The target is a metal-sensitive transcriptional regulator from Lactobacillales, the lactic acid bacteria. Its binding site is formed by helices, with arginines and serines at one end and a stretch rich in leucine and isoleucine at the other.

Target sequence: MNFWRIKVVHYNTKMINRLKRADGQVQGILRMMEAEKDCAAVVTQLTAVRSSLDSLIGLIVAENLKTCLLSEEEGQREEKIDEAIKMIVKK

The starting design is a 91-residue minibinder: SAAVRREVRNYERILAILEYLLNQAQENARAGGGPGGQDGRDAAEFTKEVIRILLPVFQAKLKELREAGKPEYAEDIKTLERLIAKAKRLI

In silico complex, binder last:
């Protein structure tokens, strides 16, 4: 295993706090389902969480690309680009 | 040269990813003034910041290829011109 190829992924406090907020939102949605709130209300809240998570994914990918641009390691740029494409390709 | 073509192609792919992320972030920002909407606005601004870092990189490469004056760079020059125009529109 080549330790120089194992990247230290930086997740700043803003990213972590956004995920913690989303976690709390998911717990709130679970309570809505348990309380048998109507389907439209639950779906609306799920949609808001999904949107927040999409933005967080975007921040993570953009941060990786910024690191790639500022890196002097030319050989790793193509790999980071391929990874970013995989992260945003939907399935 | 193959190295130059690959480098310019990588720049093209990076900007395409950033454009996609910016469009997604702006769509999420439309969700309104709640935390999900603010997450989208913040992601959009960060994505634009990364594009602003790219712009002088593209401009420097374009200058380099123009000064080299090799006919094999003609397509790479056209690509860089398009990338620069797009980057300016996105930010």
């Amino acid at each position: 295993m080549n330790f120089w190829r194992i990247k230290v992924v930086h997740y700043n406090t803003k990213m972590i706090n956004r995920l913690k907020r989303a976690d709390g939102q998911v717990q709130g949605i679970l309570r809505m389902m348990e309380a048998e709130k109507d389907c439209a209300a639950v779906v609306t809240q799920l949609t808001a969480v999904r949107s927040s998570l999409d933005s967080l994914i975007g921040l993570i990918v953009a941060e990786n690309l910024k690191t790639c641009l500022l890196s002097e390691e030319e050989g790793q740029r193509e790999e980071k680009i391929d990874e970013a494409i995989k992260m945003i390709v939907k399935k | 040269s193959a190295a130059v073509r690959r480098e310019v192609r990588n720049y093209e792919r990076i900007l395409a990813i950033l454009e996609y992320l910016l469009n997604q972030a702006q769509e999420n920002a439309r969700a309104g003034g709640g935390p999900g909407g603010q997450d989208g606005r913040d992601a959009a601004e960060f994505t634009k910041e990364v594009i602003r870092i790219l712009l002088p990189v593209f401009q420097a490469k374009l200058k380099e290829l123009r000064e080299a004056g090799k006919p094999e760079y003609a397509e790479d020059i056209k690509t860089l011109e398009r990338l620069i125009a797009k980057a300016k529109r996105l930010i």

All structures and outcomes here are computed, and none has been confirmed by experiment.

Two binder helices form the starting interface. On helix 1, Ile14, Ile17, Leu18 and Leu21 meet a nonpolar target surface that includes Val61, Leu65, Ile81 and Ile85. On helix 2, Asp39 and Asp42 pair with the target's arginines, Phe46 covers the middle of the site, and Val50, Ile53 and Leu54 continue along the target's Lys66 and Leu69.

The first mutant changes Leu54 to Lys on helix 2, and it ties with the starting design on predicted affinity. Both side chains rest against the target's Leu69, so the hydrocarbon stem of lysine may stand in for leucine. The binder's Glu49 loses its salt bridge to the target's Lys66. A tie does not displace the best design so far, so Leu54 stays.

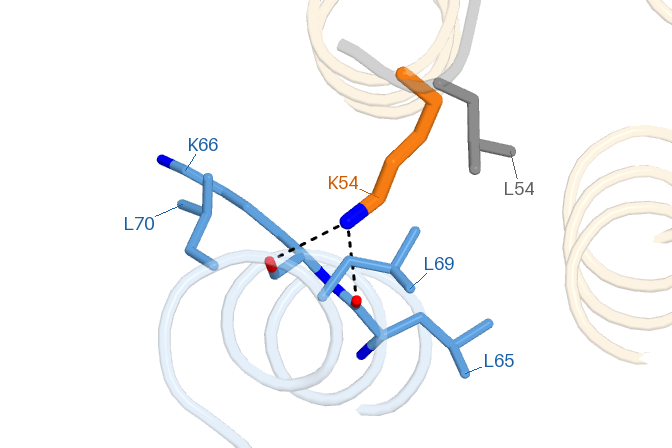
Leu54 to Lys, with the old side chain in gray, the new one in orange, and the target's Leu65, Lys66, Leu69 and Leu70 in blue. The close-ups each come from a single predicted structure, whose polar contacts are dashed; the text counts only contacts that most of the models share.

Changing Tyr20 to Gln on helix 1 leaves predicted binding as it is. The tyrosine ring lies against the target's Ile88, whereas glutamine finds no lasting partner. That contact apparently contributes little, and the starting design remains in place.

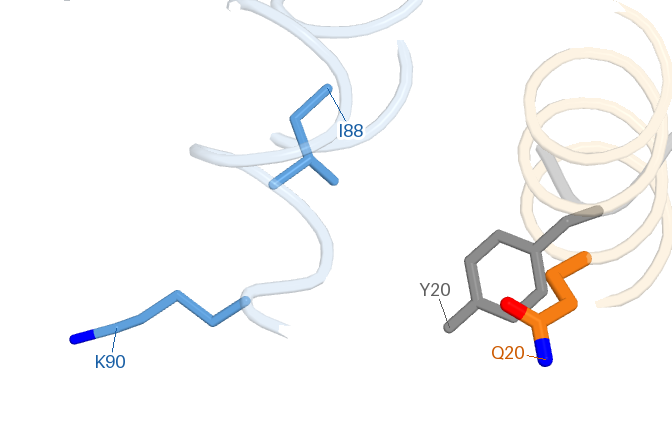
Tyr20 to Gln, shown with the target's Ile88 and Lys90.

The computed consequence of Ile14 to Phe, also on helix 1, is preserved binding. Isoleucine touches the target's Ile81, and the larger ring reaches Leu65, Cys68 and Leu69 as well. The contacts do not explain why this broader coverage brings no gain. Ile14 is retained.

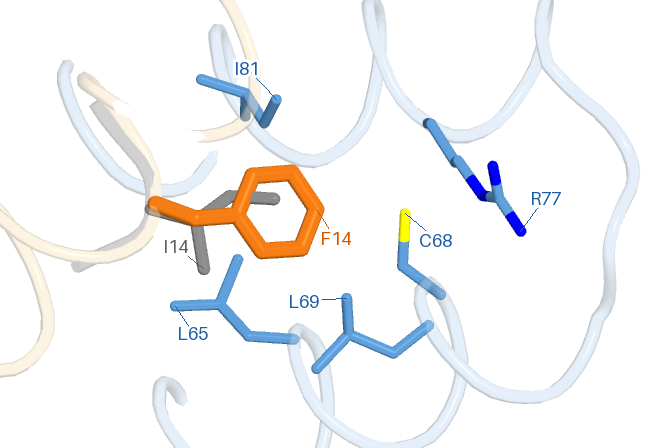
Ile14 to Phe among the target's Leu65, Cys68, Leu69, Arg77 and Ile81.

The joint effect of Arg13 to Gly on helix 1 and Asp39 to Thr on helix 2 on predicted binding is strongly negative. Arg13 lies across the target's Ile81 and Ile85 and forms a salt bridge with Asp82. Asp39 pairs with the target's Arg18 and Arg21, hydrogen bonds to Ser52, and also engages Arg18 through its backbone.

The mutant cannot be placed reliably on the target, so its contacts are unknown. Losing charge pairs at both ends of the site is a plausible cause, and glycine may also loosen the helix, but the blame cannot be assigned to either substitution alone. Both are dropped.

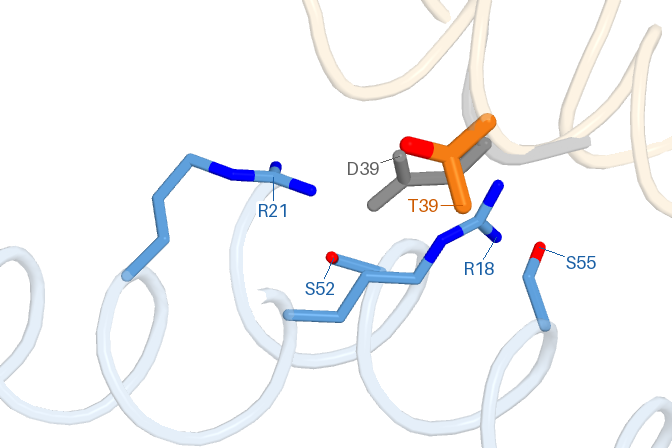
Asp39 to Thr, with the mutant laid onto the earlier design's pose beside the target's Arg18, Arg21, Ser52 and Ser55.

Against the best design so far, still the starting one, the Leu54 to Ala mutant wins on predicted affinity by a large margin. Alanine keeps the contact with the target's Leu69, and the salt bridge from the binder's Glu49 to the target's Lys66 disappears, just as it does with lysine. The contacts alone therefore do not explain the gain. Since both longer side chains fare worse than alanine, a small one may let helix 2 settle more comfortably against the target. Ala54 is carried forward.

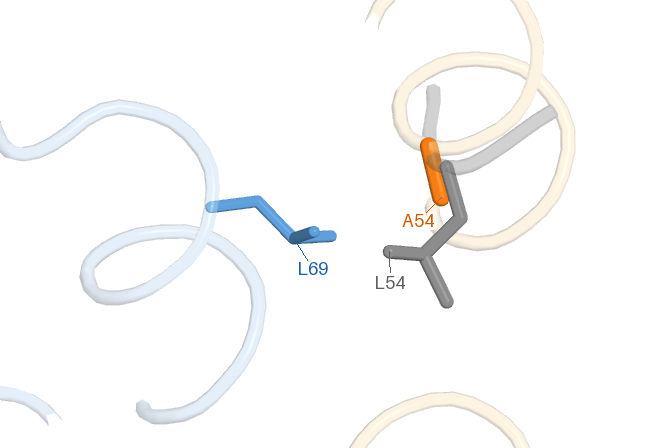
Leu54 to Ala next to the target's Leu69.

What Val57 to Trp does to modelled binding is weaken it. Valine, about a turn beyond Ala54 on helix 2, only grazes the target's Leu69. Tryptophan makes fuller contact there, but the binder's Ile53 loses touch with the target's Leu70. The bulky, rigid ring may disturb the packing next to it, and Val57 stays.

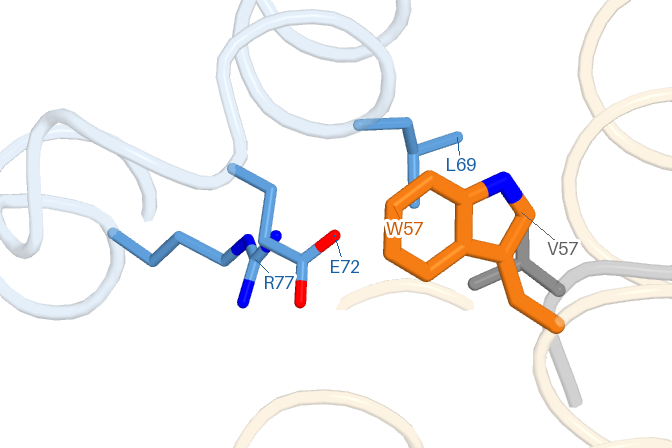
Val57 to Trp with the target's Leu69, Glu72 and Arg77.

Combining Asp42 to Leu with Val57 to Met, both on helix 2, results in preserved binding in the prediction. Leucine gives up the aspartate's salt bridge to the target's Arg18 and only brushes Arg18 and Leu59, while methionine sits against the target's Leu69 more fully than valine does.

Elsewhere, helix 1 gains contacts with the target's Glu74 and Cys68, while some contacts with the target's Ile88, Ser51 and Leu70 are lost. The substitutions could be individually neutral or could cancel each other. Neither is kept.

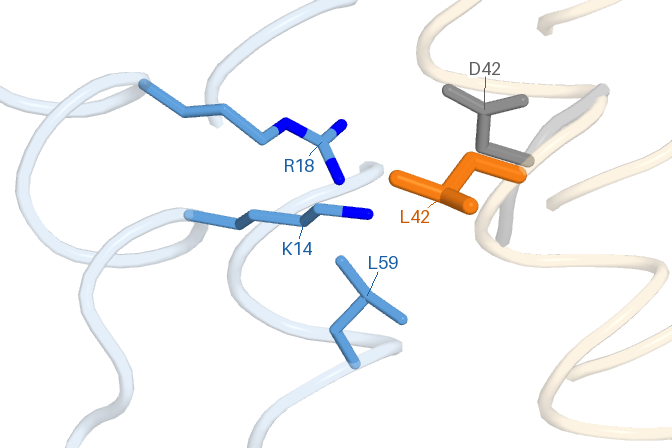
Asp42 to Leu near the target's Lys14, Arg18 and Leu59.

With Ala54 now in place, the effect of Ile14 to Phe on predicted binding is negative. In this design isoleucine already reaches the target's Leu69 and Ile81. Phenylalanine adds Leu65 and Cys68, but the binder's Ile53 comes away from the target's Leu70, and the binder's Glu7 ends up near the target's similarly charged Glu74.

The same substitution is neutral in the starting design, so context matters. Binder positions 14 and 54 both touch the target's Leu69, and the fit with alanine may leave less room for a ring. Ile14 stays.

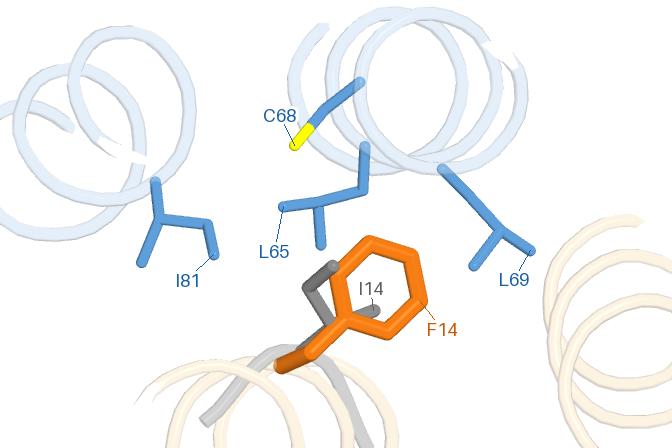
Ile14 to Phe beside the target's Leu65, Cys68, Leu69 and Ile81.

The Gly36 to Ala mutant beats the best design so far on predicted affinity. Glycine, near the start of helix 2, hardly reaches the target's Ser51. Alanine sets its methyl group against the target's Ala48, and the binder's Ala43 gains a contact with the target's Ser55. Filling a small gap probably helps, as may alanine's greater preference for helices. Ala36 joins Ala54 in the design.

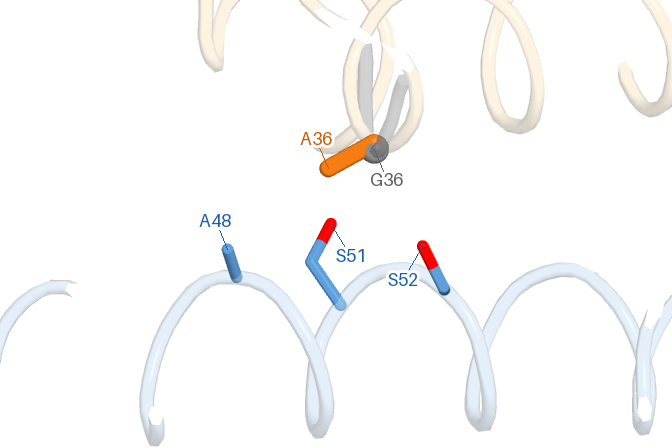
Gly36 to Ala with the target's Ala48, Ser51 and Ser52.

Together, Gly32 to His and Val57 to Gln are predicted to strengthen binding. In the loop between helices 1 and 2, glycine has no stable contact, whereas histidine lies against the target's Thr47 and Ser51. Far along helix 2, glutamine turns valine's glancing touch on the target's Leu69 into packing, and it hydrogen bonds to both that residue's backbone and the target's Arg77.

The binder's Ile53 also gains contact with the target's Leu69, while the binder's Asn28 loses a hydrogen bond to the target's Ser55. Either new side chain could account for the improvement, and both are carried forward.

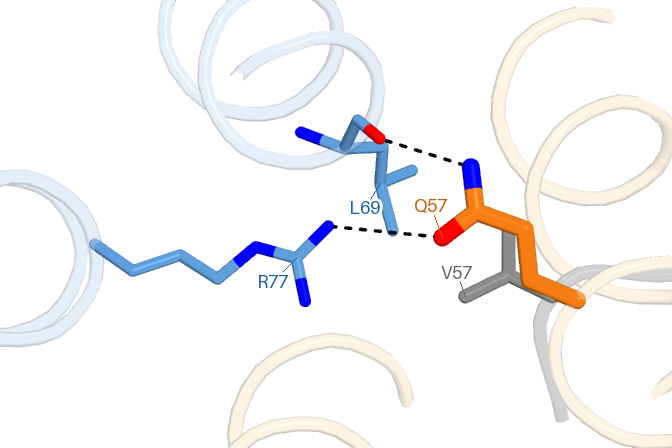
Val57 to Gln alongside the target's Leu69 and Arg77.

The expected consequence of Arg13 to Ile on helix 1 is unchanged binding. Arginine here touches the target's Ile81 and pairs with Asp82. Isoleucine forfeits the salt bridge but covers both Ile81 and Ile85, as the binder's Ile17 lets go of the latter. Nonpolar packing seems able to replace this charge pair without improving on it, so Arg13 remains.

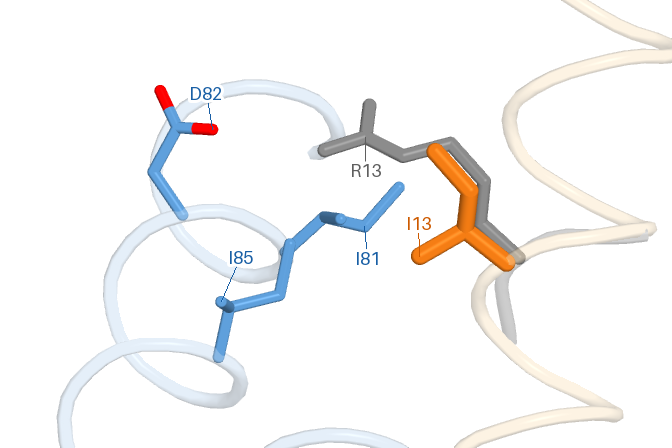
Arg13 to Ile with the target's Ile81, Asp82 and Ile85.

Ala43 to Arg, on helix 2, has a negative effect on computed binding. Alanine fits against the target's Ser55 and Leu59. Arginine hydrogen bonds to Ser55, but it loses Leu59 and brings a positive charge close to the target's Arg18. The binder's His32 and Ala36 also lose their packing, although its Ile53 picks up the target's Leu70. Repulsion and bulk probably pry this end of the interface apart, and Ala43 is retained.

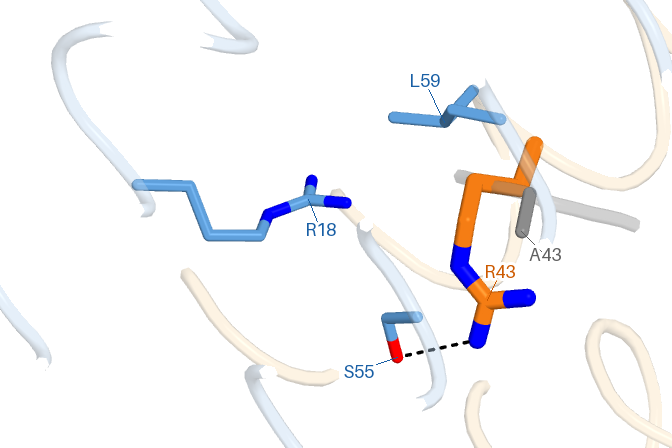
Ala43 to Arg near the target's Arg18, Ser55 and Leu59.

Against the best design so far, the mutant carrying Asn28 to Ile and Pro35 to Ile ties on predicted affinity. On helix 1, asparagine now only skims the target's Ser51, Asp54 and Ser55, and isoleucine makes fuller contact with them. On helix 2, isoleucine leans on the target's Arg21 as proline does.

The binder's His32 gains contact with the target's Ala48 and a hydrogen bond to Ser51, while the binder's Ala43 parts from the target's Ser55. Covering polar residues with hydrocarbon may offer little reward. Neither substitution is adopted.

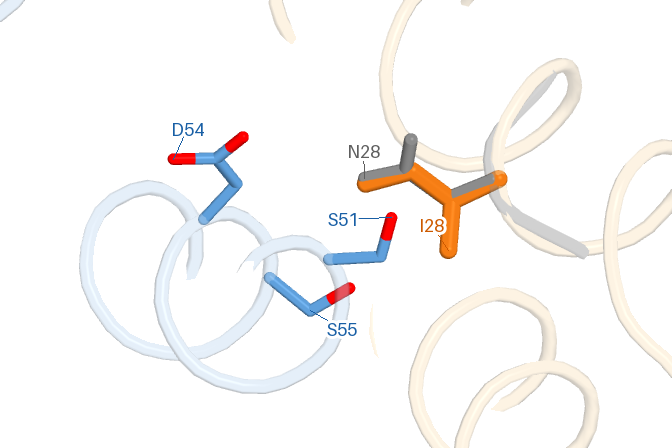
Asn28 to Ile beside the target's Ser51, Asp54 and Ser55.

Changing Tyr20 to Gly leaves modelled binding where it is. The contact with the target's Ile88 goes with the side chain, while the binder's His32 gains one with the target's Ala48. Like the glutamine mutant, this suggests the ring is dispensable, though the design keeps it.

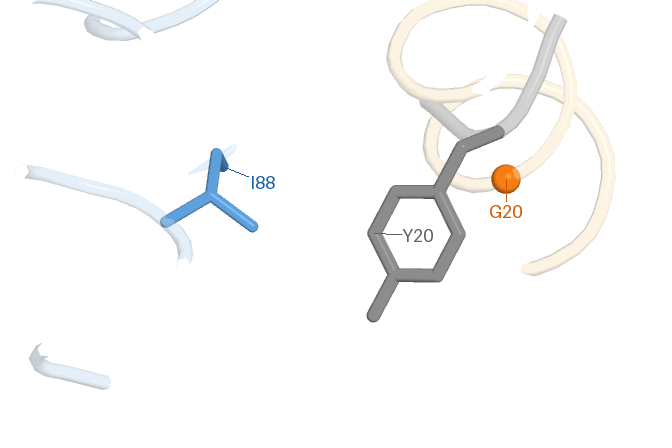
Tyr20 to Gly, shown with the target's Ile88.

The predicted result of Tyr20 to Trp is preserved binding. Despite its size, tryptophan neither holds tyrosine's contact with the target's Ile88 nor settles on another. With tiny, polar and large aromatic residues all tolerated, position 20 looks peripheral. Tyrosine stays.

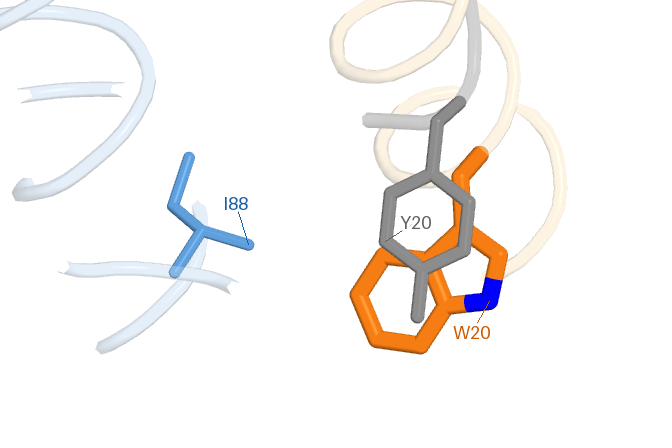
Tyr20 to Trp, shown with the target's Ile88.

The effect of Thr47 to Phe, on binder helix 2, is neutral for predicted binding. Threonine scarcely meets the target's Ala62, while phenylalanine covers Gly58, Leu59 and Ala62. However, the binder's Leu21 shifts from the target's Ala62 to Gly58, and the binder's Val50 and Ala43 lose Ala62 and Ser55, respectively. The ring seems mostly to take over surface its neighbors already cover, and it is not kept.

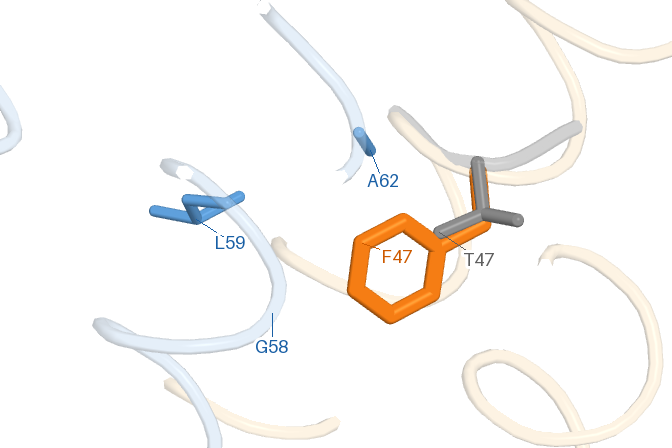
The binder's Thr47 to Phe with the target's Gly58, Leu59 and Ala62.

The Phe46 to Tyr mutant draws level with the best design so far on computed affinity. From helix 2, either ring rests on the target's Leu59, Ala62 and Glu63. Tyrosine adds a hydrogen bond to Glu63 but loses the contact with Lys66, and the binder's Arg6 loses a salt bridge to the target's Glu78. The gain and losses may balance, and Phe46 remains.

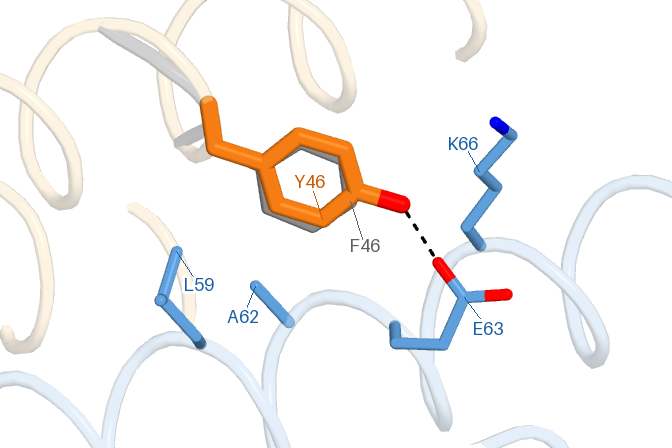
Phe46 to Tyr among the target's Leu59, Ala62, Glu63 and Lys66.

What Ala36 to Leu does to predicted binding is weaken it. Leucine keeps alanine's contact with the target's Ala48 and extends to Ser52, but the binder's Asp39 loses its hydrogen bond to that serine. The binder's His32 and Ala43 also come away from the target's Thr47 and Ser55, respectively. Alanine outperforms both glycine and leucine, which suggests a space about the size of a methyl group. Ala36 stays.

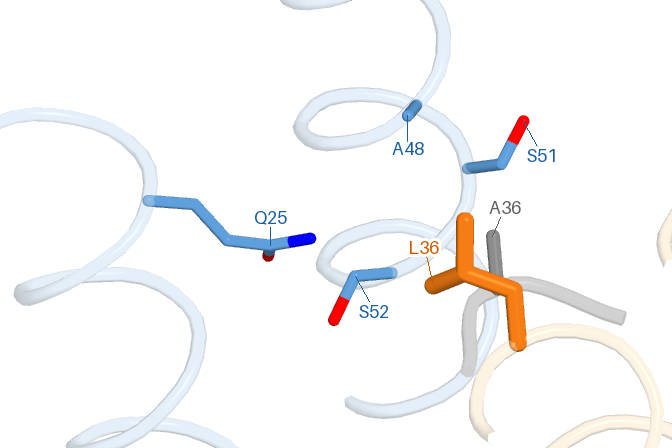
Ala36 to Leu with the target's Gln25, Ala48, Ser51 and Ser52.

The best design overall carries Gly32 to His, Gly36 to Ala, Leu54 to Ala and Val57 to Gln. It is predicted to bind far better than the starting design, and its interface is modelled with confidence.

Its sequence is: SAAVRREVRNYERILAILEYLLNQAQENARAHGGPAGQDGRDAAEFTKEVIRIALPQFQAKLKELREAGKPEYAEDIKTLERLIAKAKRLI

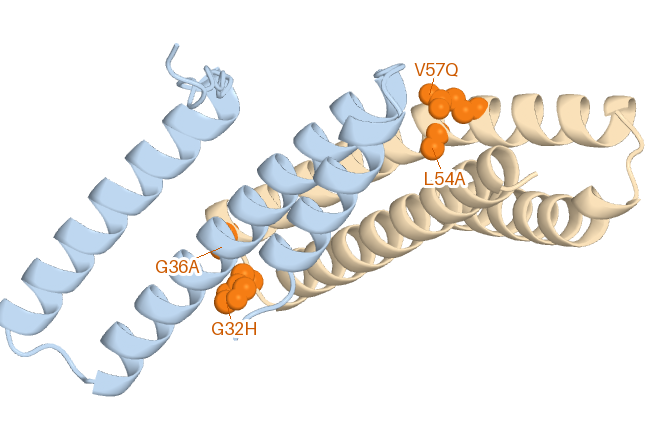
The whole final complex, with the target in pale blue, the binder in pale orange, and the side chains that differ from the start as orange spheres.

Against this target, the predictions favor a binder that matches each part of the site. Aliphatic side chains at binder positions 14, 17, 18 and 21 cover the nonpolar surface around the target's Leu65 and Ile81. Phe or Tyr suits position 46 in the middle, with Val50 and Ile53 extending the packing. At the charged end, the binder's Asp39 pairs with the target's Arg18 and Arg21 and looks worth preserving, though it is never changed alone.

The clearest preference is for alanine at binder positions 54 and 36. His32 and Gln57 are favored as a pair, adding packing at one edge of the site and hydrogen bonds at the other. Position 13 accepts Arg or Ile, and position 20 tolerates very different residues.

The predictions disfavor removing the binder's Arg13 and Asp39 together, or placing arginine at position 43 beside the target's Arg18. They also disfavor Leu at 36, Trp at 57 and, once Ala54 is present, Phe at 14. Each of these larger side chains gains contact of its own while other binder residues lose theirs, so added bulk is best judged by what happens across the whole interface.